A tyrosine on a helix, flanked by arginines and glutamates, is the landmark of this site on a bacterial nucleotidyltransferase. The binder is a 67-residue minibinder with two helices joined by an acidic loop.

Target sequence: MTESPLILTPLKRALATLEEALVAPDSGFVRDSIVKRFEYTYELSWRFMRRHLIWAALEAEPQTRRDLFRAAARGGLIDDPEVWFAFHEARNLTAHTYNDKNAAKVIEAARRLLPAARSLLEALARHHGT

Starting binder: SYESELKLLARFAKIILENMKELYKEDEEDGSSDDDSDDSDDEDFKKFFKRMLKWALDLMKKFKKQQ

The predicted pose of the binder on its target:
Amino acid sequence: MTESPLILTPLKRALATLEEALVAPDSGFVRDSIVKRFEYTYELSWRFMRRHLIWAALEAEPQTRRDLFRAAARGGLIDDPEVWFAFHEARNLTAHTYNDKNAAKVIEAARRLLPAARSLLEALARHHGT
Amino acid sequence: SYESELKLLARFAKIILENMKELYKEDEEDGSSDDDSDDSDDEDFKKFFKRMLKWALDLMKKFKKQQ
Repeated sequence: MTESPLILTPLKRALATLEEALVAPDSGFVRDSIVKRFEYTYELSWRFMRRHLIWAALEAEPQTRRDLFRAAARGGLIDDPEVWFAFHEARNLTAHTYNDKNAAKVIEAARRLLPAARSLLEALARHHGT
Repeated sequence: SYESELKLLARFAKIILENMKELYKEDEEDGSSDDDSDDSDDEDFKKFFKRMLKWALDLMKKFKKQQ
């Protein structure tokens, strides 16, 4: 029954690259970079939640992203699934984005994702090691 | 500036590549045909990684051609 613990380094790297863009001097290039790094970090975050829940084998695999976030909250990985629902909506905007209003919403979501994903990483580390 | 922007982009591309190696260290095959035959999230994840990497590399090529 023992499973190999997850290697969390890829999520650590994603967080670092998102923070790097968020603290860089503002420009059109940096904003585009923030959007891409948000997409990347968000996708890694939910996939690590799923990998953890499979590793733990405590519930049936969630069938939707919303069910994934609820299961992650039950498993102690995240505090509030509603926050992650909002990140998912912002991720959807990146697929249809190219007006200033949507870009601003995504950048704000990126600022909020950084601390939420750090909390996720800390919770994962308690199970898998640093 | 072009130098600072290029460095920011290059660091992102390096991170994507390192993460791909870490997550698929046993099998670093390109996944073009695998995506067609299986609906697993791992295959979607490989496609996602490759799309991100292609975006970064294409942009770096454009920076280099502007010299």

All structures and binding effects here are computed, and none has been checked by experiment. That tyrosine is the target's Tyr40. Mutations are always in the binder, and the partners they touch are in the target. Each variant is compared with the parent sequence, the best design so far, and replaces it only if predicted to be better.

R11E/F12Q changes the first helix, where Arg11 forms a salt bridge with target Glu20 and Phe12 lies among Thr17, Lys36, Arg37 and Tyr40. The modelled interaction gets much weaker. Glu11 finds no steady partner, Gln12 hydrogen-bonds to Glu20 and Arg37 but leaves Lys36 and Tyr40, and the binder shifts. Losing the ring or putting an acid near Glu20 could be responsible.

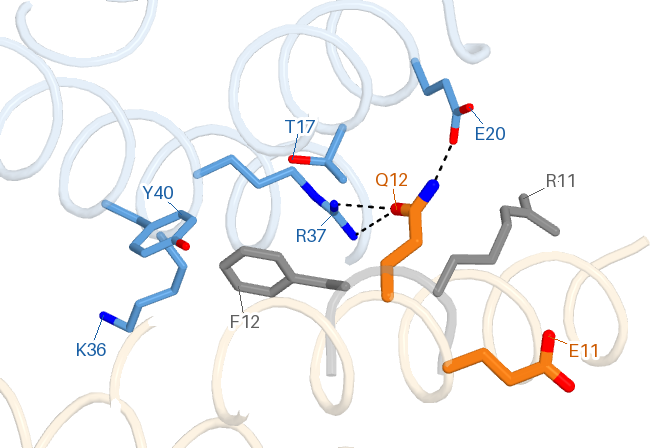
R11E/F12Q near target Glu20, Arg37 and Tyr40, with old side chains gray, new ones orange and target residues blue. Only one of the repeated predictions is pictured each time, with dashes for its possible hydrogen bonds; the description keeps to bonds found in a majority of the models.

E22K/Y24W reverses the charge of Glu22, which touches target Ile7 and Pro10 and pairs with Arg13, and enlarges the unengaged Tyr24. This is predicted to be harmless but no improvement, so the parent sequence stays. Lys22 still meets Ile7 and Pro10, and Trp24 stays off the target, suggesting that this salt bridge is dispensable.

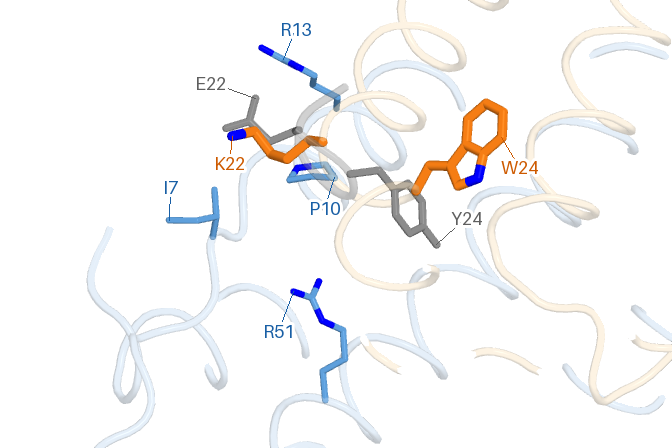
E22K/Y24W with target Ile7, Pro10 and Arg13.

In I15D/D41Y/F48L/F49K, the original Ile15 touches target Arg13, and loop residue Asp41 holds Arg47 and Arg50. On the binder's second helix, Phe48 and Phe49 both lean on Tyr40. The modelled interaction becomes far weaker, with no reliable placement of the binder. Putting charges at hydrophobic contact positions is a plausible cause.

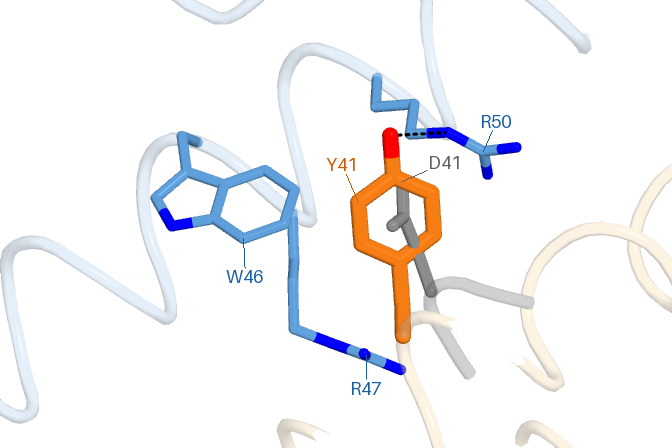
D41Y beside target Trp46, Arg47 and Arg50.

L8W/I15V/N19L/F45L alters Leu8 (against target Glu20, Phe29 and Arg37), Ile15 (against Arg13), Asn19 (hydrogen-bonded to Arg13, Tyr40 and the Pro10 backbone) and Phe45 (against Leu44 and Arg47). The set is predicted to be harmful. Trp8 reaches toward Ala21, Ala24 and Val30, Val15 moves to Thr17, and Leu45 keeps only Arg47. Leu19 retains its neighbors but cannot make the amide's hydrogen bonds, which may be part of the cost.

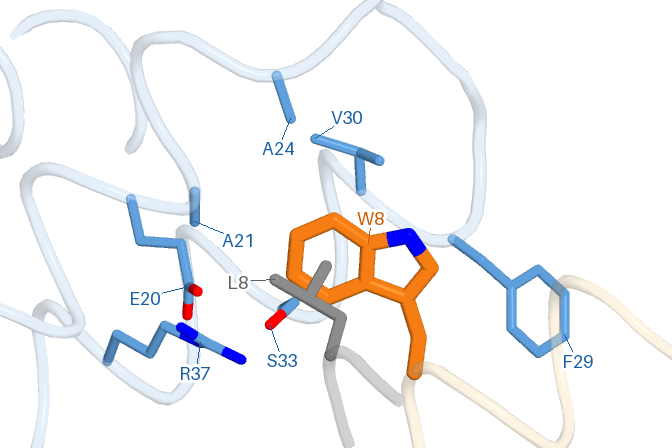
L8W among target Ala21, Ala24, Phe29, Val30 and Arg37.

L8Q/F12Q/E18Q/F49L replaces Leu8 and Phe12, both beside target Arg37, along with Glu18, paired with Arg13, and Phe49, resting on Tyr40 and Leu44. The modelled interaction weakens sharply, and the binder cannot be placed with confidence. Turning neighboring hydrophobic residues polar probably strips away useful packing, although no mutation is isolated.

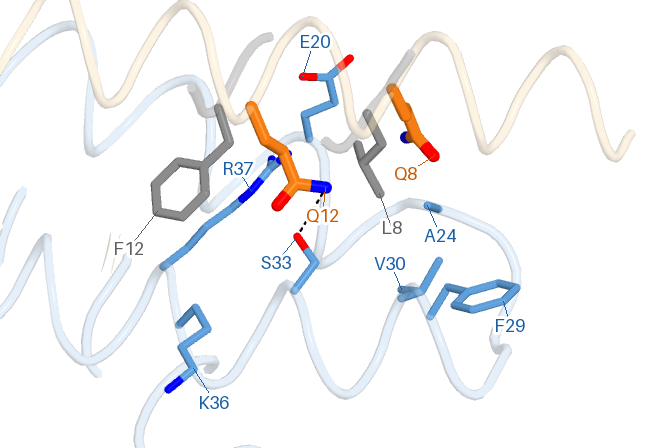
L8Q/F12Q with target Glu20, Phe29, Lys36 and Arg37.

L8D/F12Y/M52H/L59Y changes the same pair beside target Arg37, plus Met52, which contacts Lys36 and Tyr40, and Leu59, which grazes Phe29. The modelled interaction gets weaker. Asp8 pairs with Arg37, His52 adds Glu39, and Tyr59 hydrogen-bonds to Asp32. However, Asp8 sits near the like-charged Glu20, and Tyr12 loses Lys36 and Tyr40, costs that may outweigh those gains.

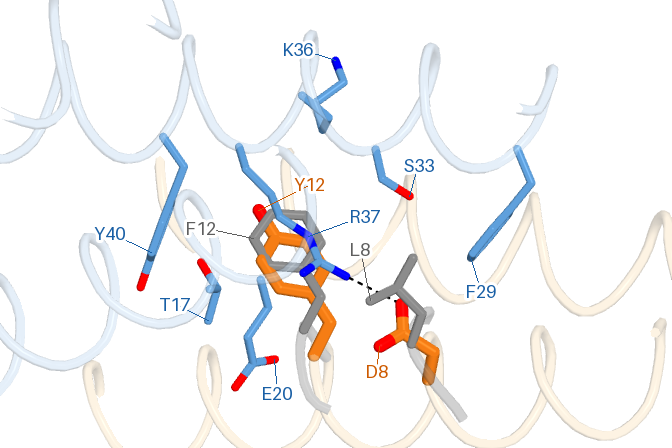
L8D/F12Y with target Glu20, Lys36, Arg37 and Tyr40.

L8H/F12D/F45M/M52S swaps out Leu8 at target Phe29, Phe45 at Leu44 and Arg47, and Phe12 and Met52, which share Lys36 and Tyr40. It is predicted to be very harmful. No dependable complex emerges, perhaps because short polar side chains cannot cover the surface around Tyr40.

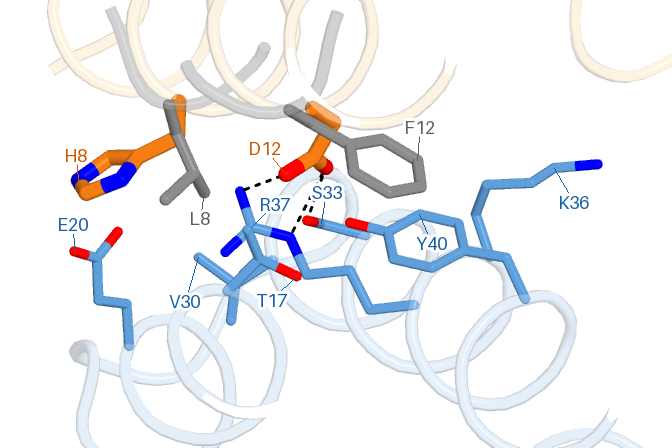
L8H/F12D near target Glu20, Lys36, Arg37 and Tyr40.

L8N/R11Q puts amides in place of Leu8 and Arg11, both of which touch target Glu20. The result is a weaker modelled interaction. Asn8 keeps Phe29 and hydrogen-bonds to Arg37, while Gln11 only brushes Glu20. Looser contact with that glutamate and the loss of leucine's nonpolar surface are both possible reasons.

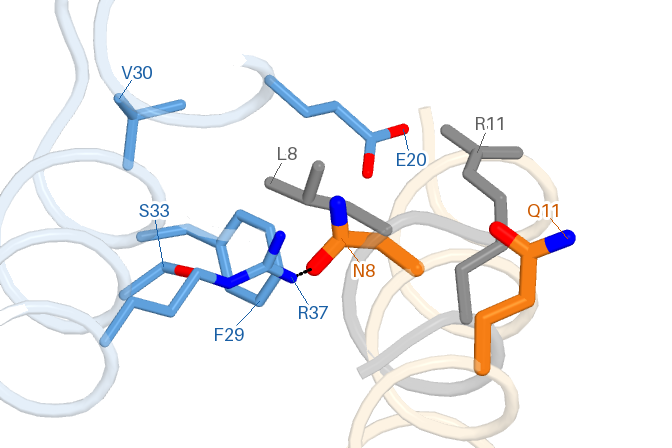
L8N/R11Q beside target Glu20, Phe29 and Arg37.

E18D/F45L shortens Glu18, the salt-bridge partner of target Arg13, and trims Phe45, which lies against Leu44 and Arg47. The modelled interaction gets stronger, and this becomes the parent sequence. Asp18 stays against Arg13 with a backbone hydrogen bond instead of the salt bridge, and Leu45 touches only Arg47. These contacts do not explain the gain. F45L was also in an earlier losing set, so a group's result need not describe each member.

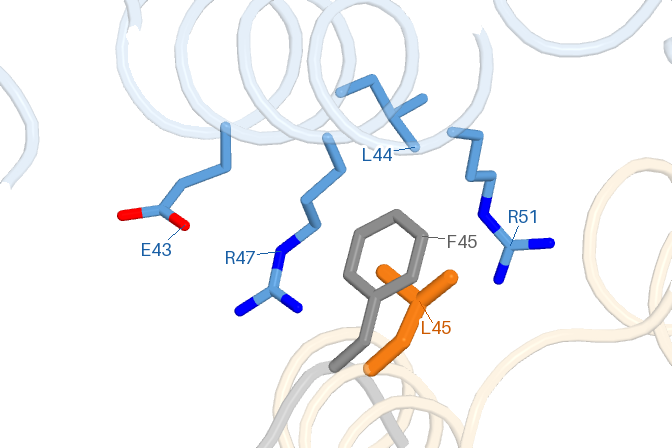
F45L with target Leu44 and Arg47.

D35L/F49T changes Asp35, a loop residue with no steady partner, and Phe49, which covers target Tyr40 and Leu44. The pair is predicted to be harmful. Neither new residue holds the target, and binder Met52 also slips off Tyr40. Threonine is probably too short to fill this space.

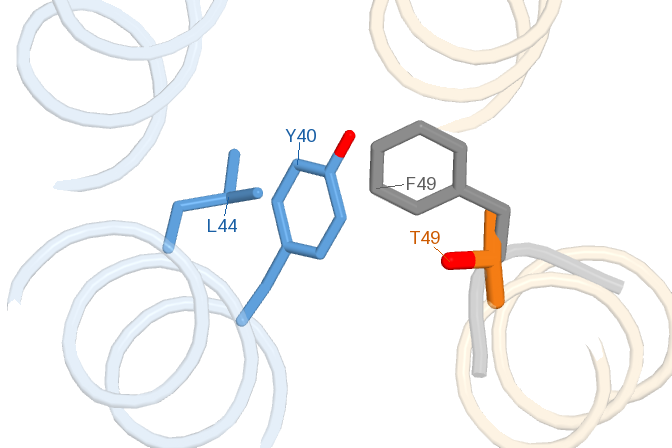
F49T next to target Tyr40 and Leu44.

R11Y/I16L replaces Arg11, paired with target Glu20, and Ile16, which rests against Tyr40. Here the modelled interaction gets much weaker. Tyr11 lies on Thr17 and Glu20, and Leu16 still meets Tyr40, but binder Glu22 loses Ile7 and Met52 loses Tyr40. The missing polar bond to Glu20 or the altered branching beside Tyr40 may be to blame.

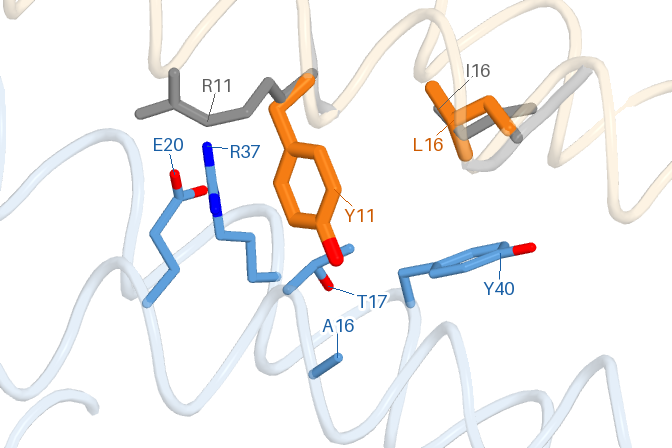
R11Y/I16L with target Thr17, Glu20 and Tyr40.

L23Y/F48I enlarges Leu23, which touches target Pro10, and removes the ring of binder Phe48, currently against Glu39, Tyr40 and Glu43. These mutations are predicted to be strongly harmful. Tyr23 hydrogen-bonds to target Arg51, and Ile48 trades Glu39 for Arg47. Binder Asn19 loses its bond to the Pro10 backbone, suggesting that this end of the first helix is unseated.

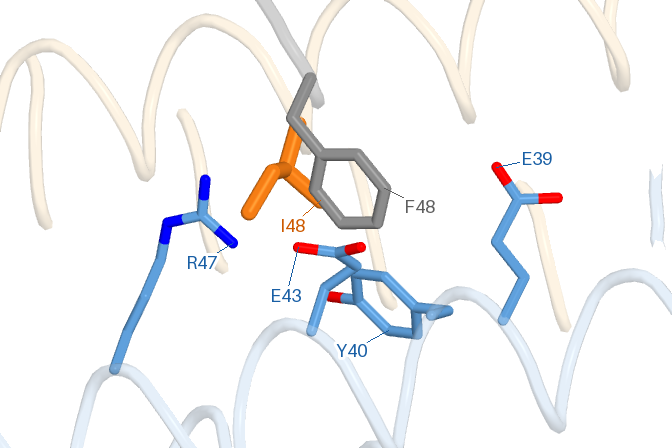
F48I among target Glu39, Tyr40, Glu43 and Arg47.

D44S/F48W changes Asp44, which skims target Arg47, and again binder Phe48, over Glu39, Tyr40 and Glu43. A much weaker modelled interaction follows. Ser44 remains marginal, Trp48 exchanges Glu39 for Leu44, and binder Glu22 leaves Ile7. Position 48 may suit phenylalanine's particular shape, though the contact changes look modest for so large a drop.

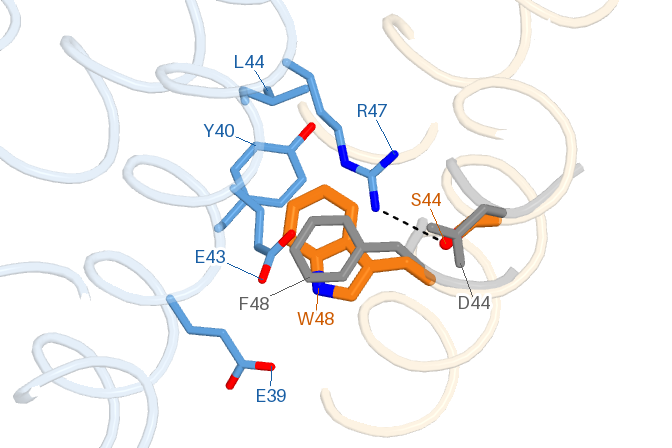
D44S/F48W with target Tyr40, Glu43, Leu44 and Arg47.

L8I/D35F alters Leu8, which touches target Glu20 and Phe29 and makes a backbone hydrogen bond with Arg37, together with the unengaged Asp35. The modelled interaction weakens. Ile8 keeps Phe29 and the hydrogen bond but loses Glu20, while Phe35 finds no partner. Branching closer to the backbone seems to fit less well at position 8.

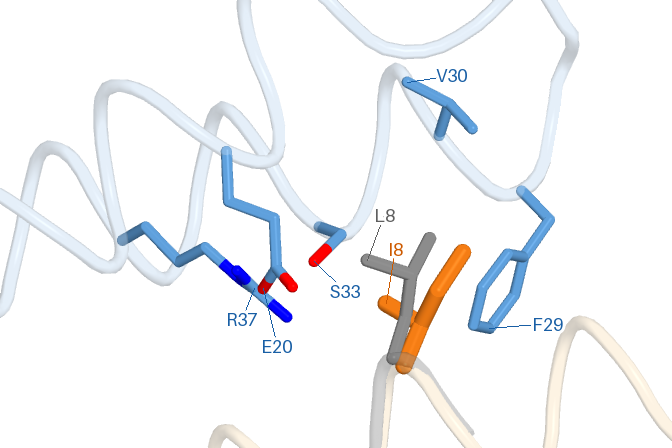
L8I near target Glu20, Phe29 and Arg37.

N19L/D42I/F49Y/F63Y replaces Asn19, with its hydrogen bonds to target Pro10, Arg13 and Tyr40, and Asp42, now paired with target Arg51. It also adds hydroxyls to Phe49, on Tyr40 and Leu44, and Phe63, on Phe29. The combination is predicted to be very harmful and leaves the binder's position uncertain. Losing the asparagine's hydrogen bonds is again one suspect.

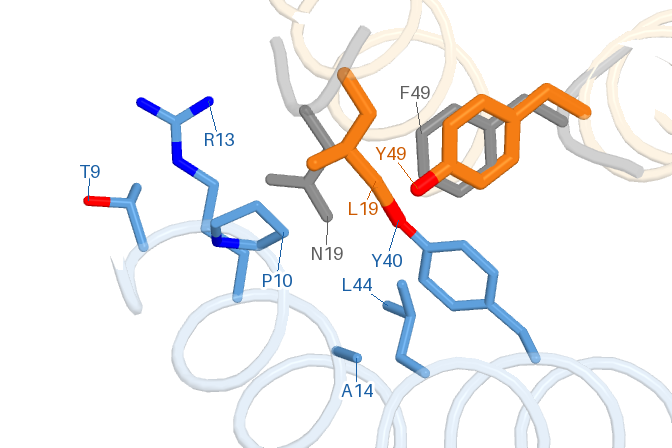
N19L/F49Y with target Pro10, Arg13, Tyr40 and Leu44.

E5Q/D18S/L23T/F49I affects Glu5 at target Phe29, Asp18 at Arg13, Leu23 at Pro10, and Phe49 at Tyr40 and Leu44. The modelled interaction gets far weaker. Gln5 keeps Phe29, but Ser18 and Ile49 hardly reach the target, and Thr23 has no steady contact. Several packing losses probably add up.

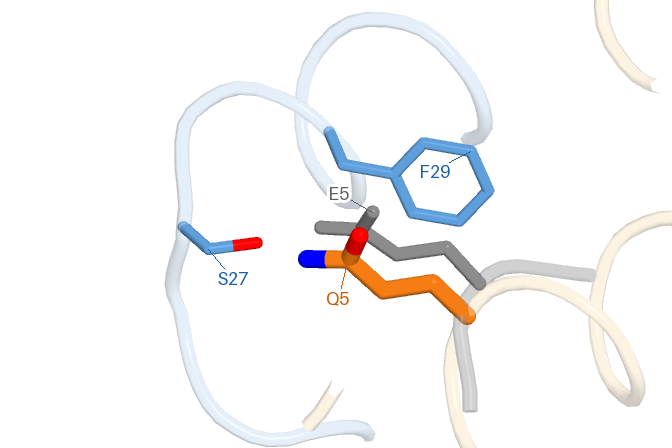
E5Q beside target Ser27 and Phe29.

R11N/F63L shortens Arg11, salt-bridged to target Glu20, and Phe63, which lies against Phe29. This is predicted to be helpful, and both mutations join the parent sequence. Asn11 touches Glu20 and hydrogen-bonds to it, while Leu63 has no steady contact in this model. A neutral hydrogen bond apparently can stand in for the salt bridge, though either mutation could account for the gain.

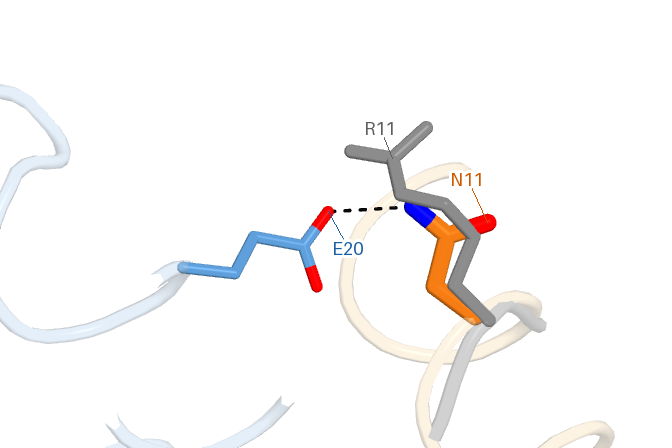
R11N with target Glu20.

D41H/K47A/F49L/W55L changes Asp41 (paired with target Arg47 and Arg50), the unengaged Lys47, Phe49 (on Tyr40 and Leu44) and Trp55 (on Asp32 and Lys36). The modelled interaction strengthens, and all four are carried forward. His41 and Ala47 have no steady partners, while Leu49 keeps Tyr40 and Leu55 keeps Lys36. Binder Glu5 and Leu8 leave Phe29 and gain Ser27 and Val30 respectively, and Asp42 meets Trp46. The smaller side chains may let the binder settle differently.

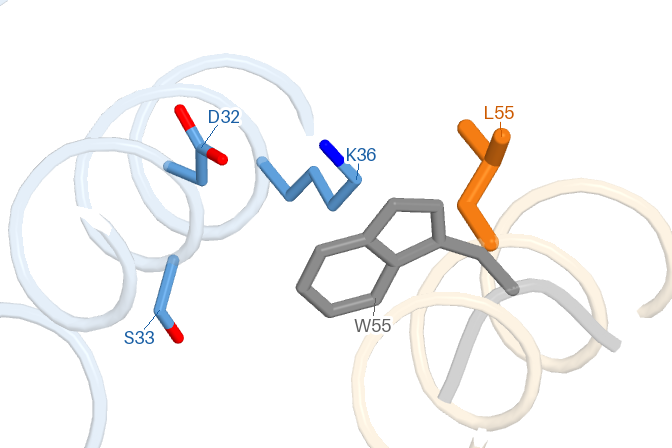
W55L near target Asp32, Ser33 and Lys36.

F12I/N19V/L23I/Q66L replaces Phe12 and Asn19, both partners of target Tyr40, along with Leu23, against target Pro10 and Phe48, and Gln66, against Phe29. It is predicted to be severely harmful, and no trustworthy arrangement is found. Losing both the ring and the amide at Tyr40 is a likely cause, and beta-branched residues can also fit poorly in a helix.

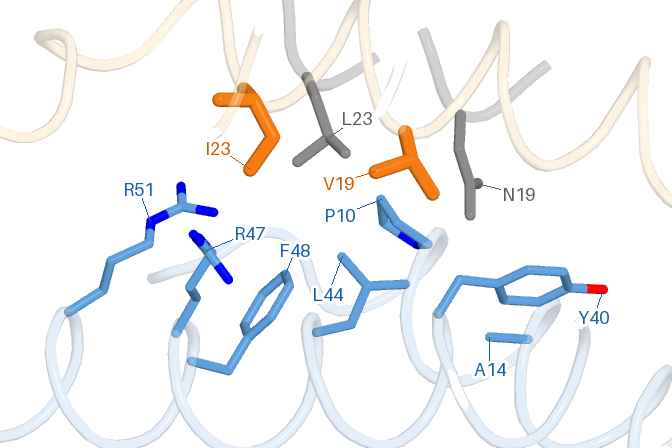
N19V/L23I with target Pro10, Tyr40 and Phe48.

The best design overall carries R11N/E18D/D41H/F45L/K47A/F49L/W55L/F63L. Its interface is confidently predicted, and its modelled interaction is much stronger than that of the starting binder.

Final binder: SYESELKLLANFAKIILDNMKELYKEDEEDGSSDDDSDDSHDEDLKAFLKRMLKLALDLMKKLKKQQ

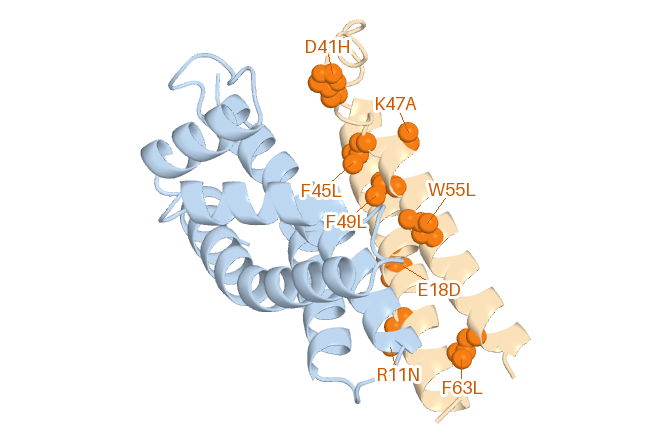
The final complex, with the target pale blue, the binder pale orange and side chains that differ from the start as orange spheres.

The predictions favor a binder that surrounds target Tyr40 from both helices: Phe12, Ile16 and a hydrogen-bonding Asn19 on the first, and Phe48, Met52 and leucine or phenylalanine at 49 on the second. On either side, they favor Leu8 near target Glu20 and Arg37, and Leu23 against target Pro10. Binder position 11 does best with a polar partner for Glu20, either asparagine or arginine. Leucine is enough at binder positions 45, 55 and 63, and the salt bridges from positions 18, 22 and 41 appear optional.

Because the mutations came in groups, these preferences are inferences. The predictions argue against polar or reshaped side chains at binder positions 8 and 12, a hydrophobic residue at 19, replacing Leu23 or Phe48, and beta-branched or polar residues at 49.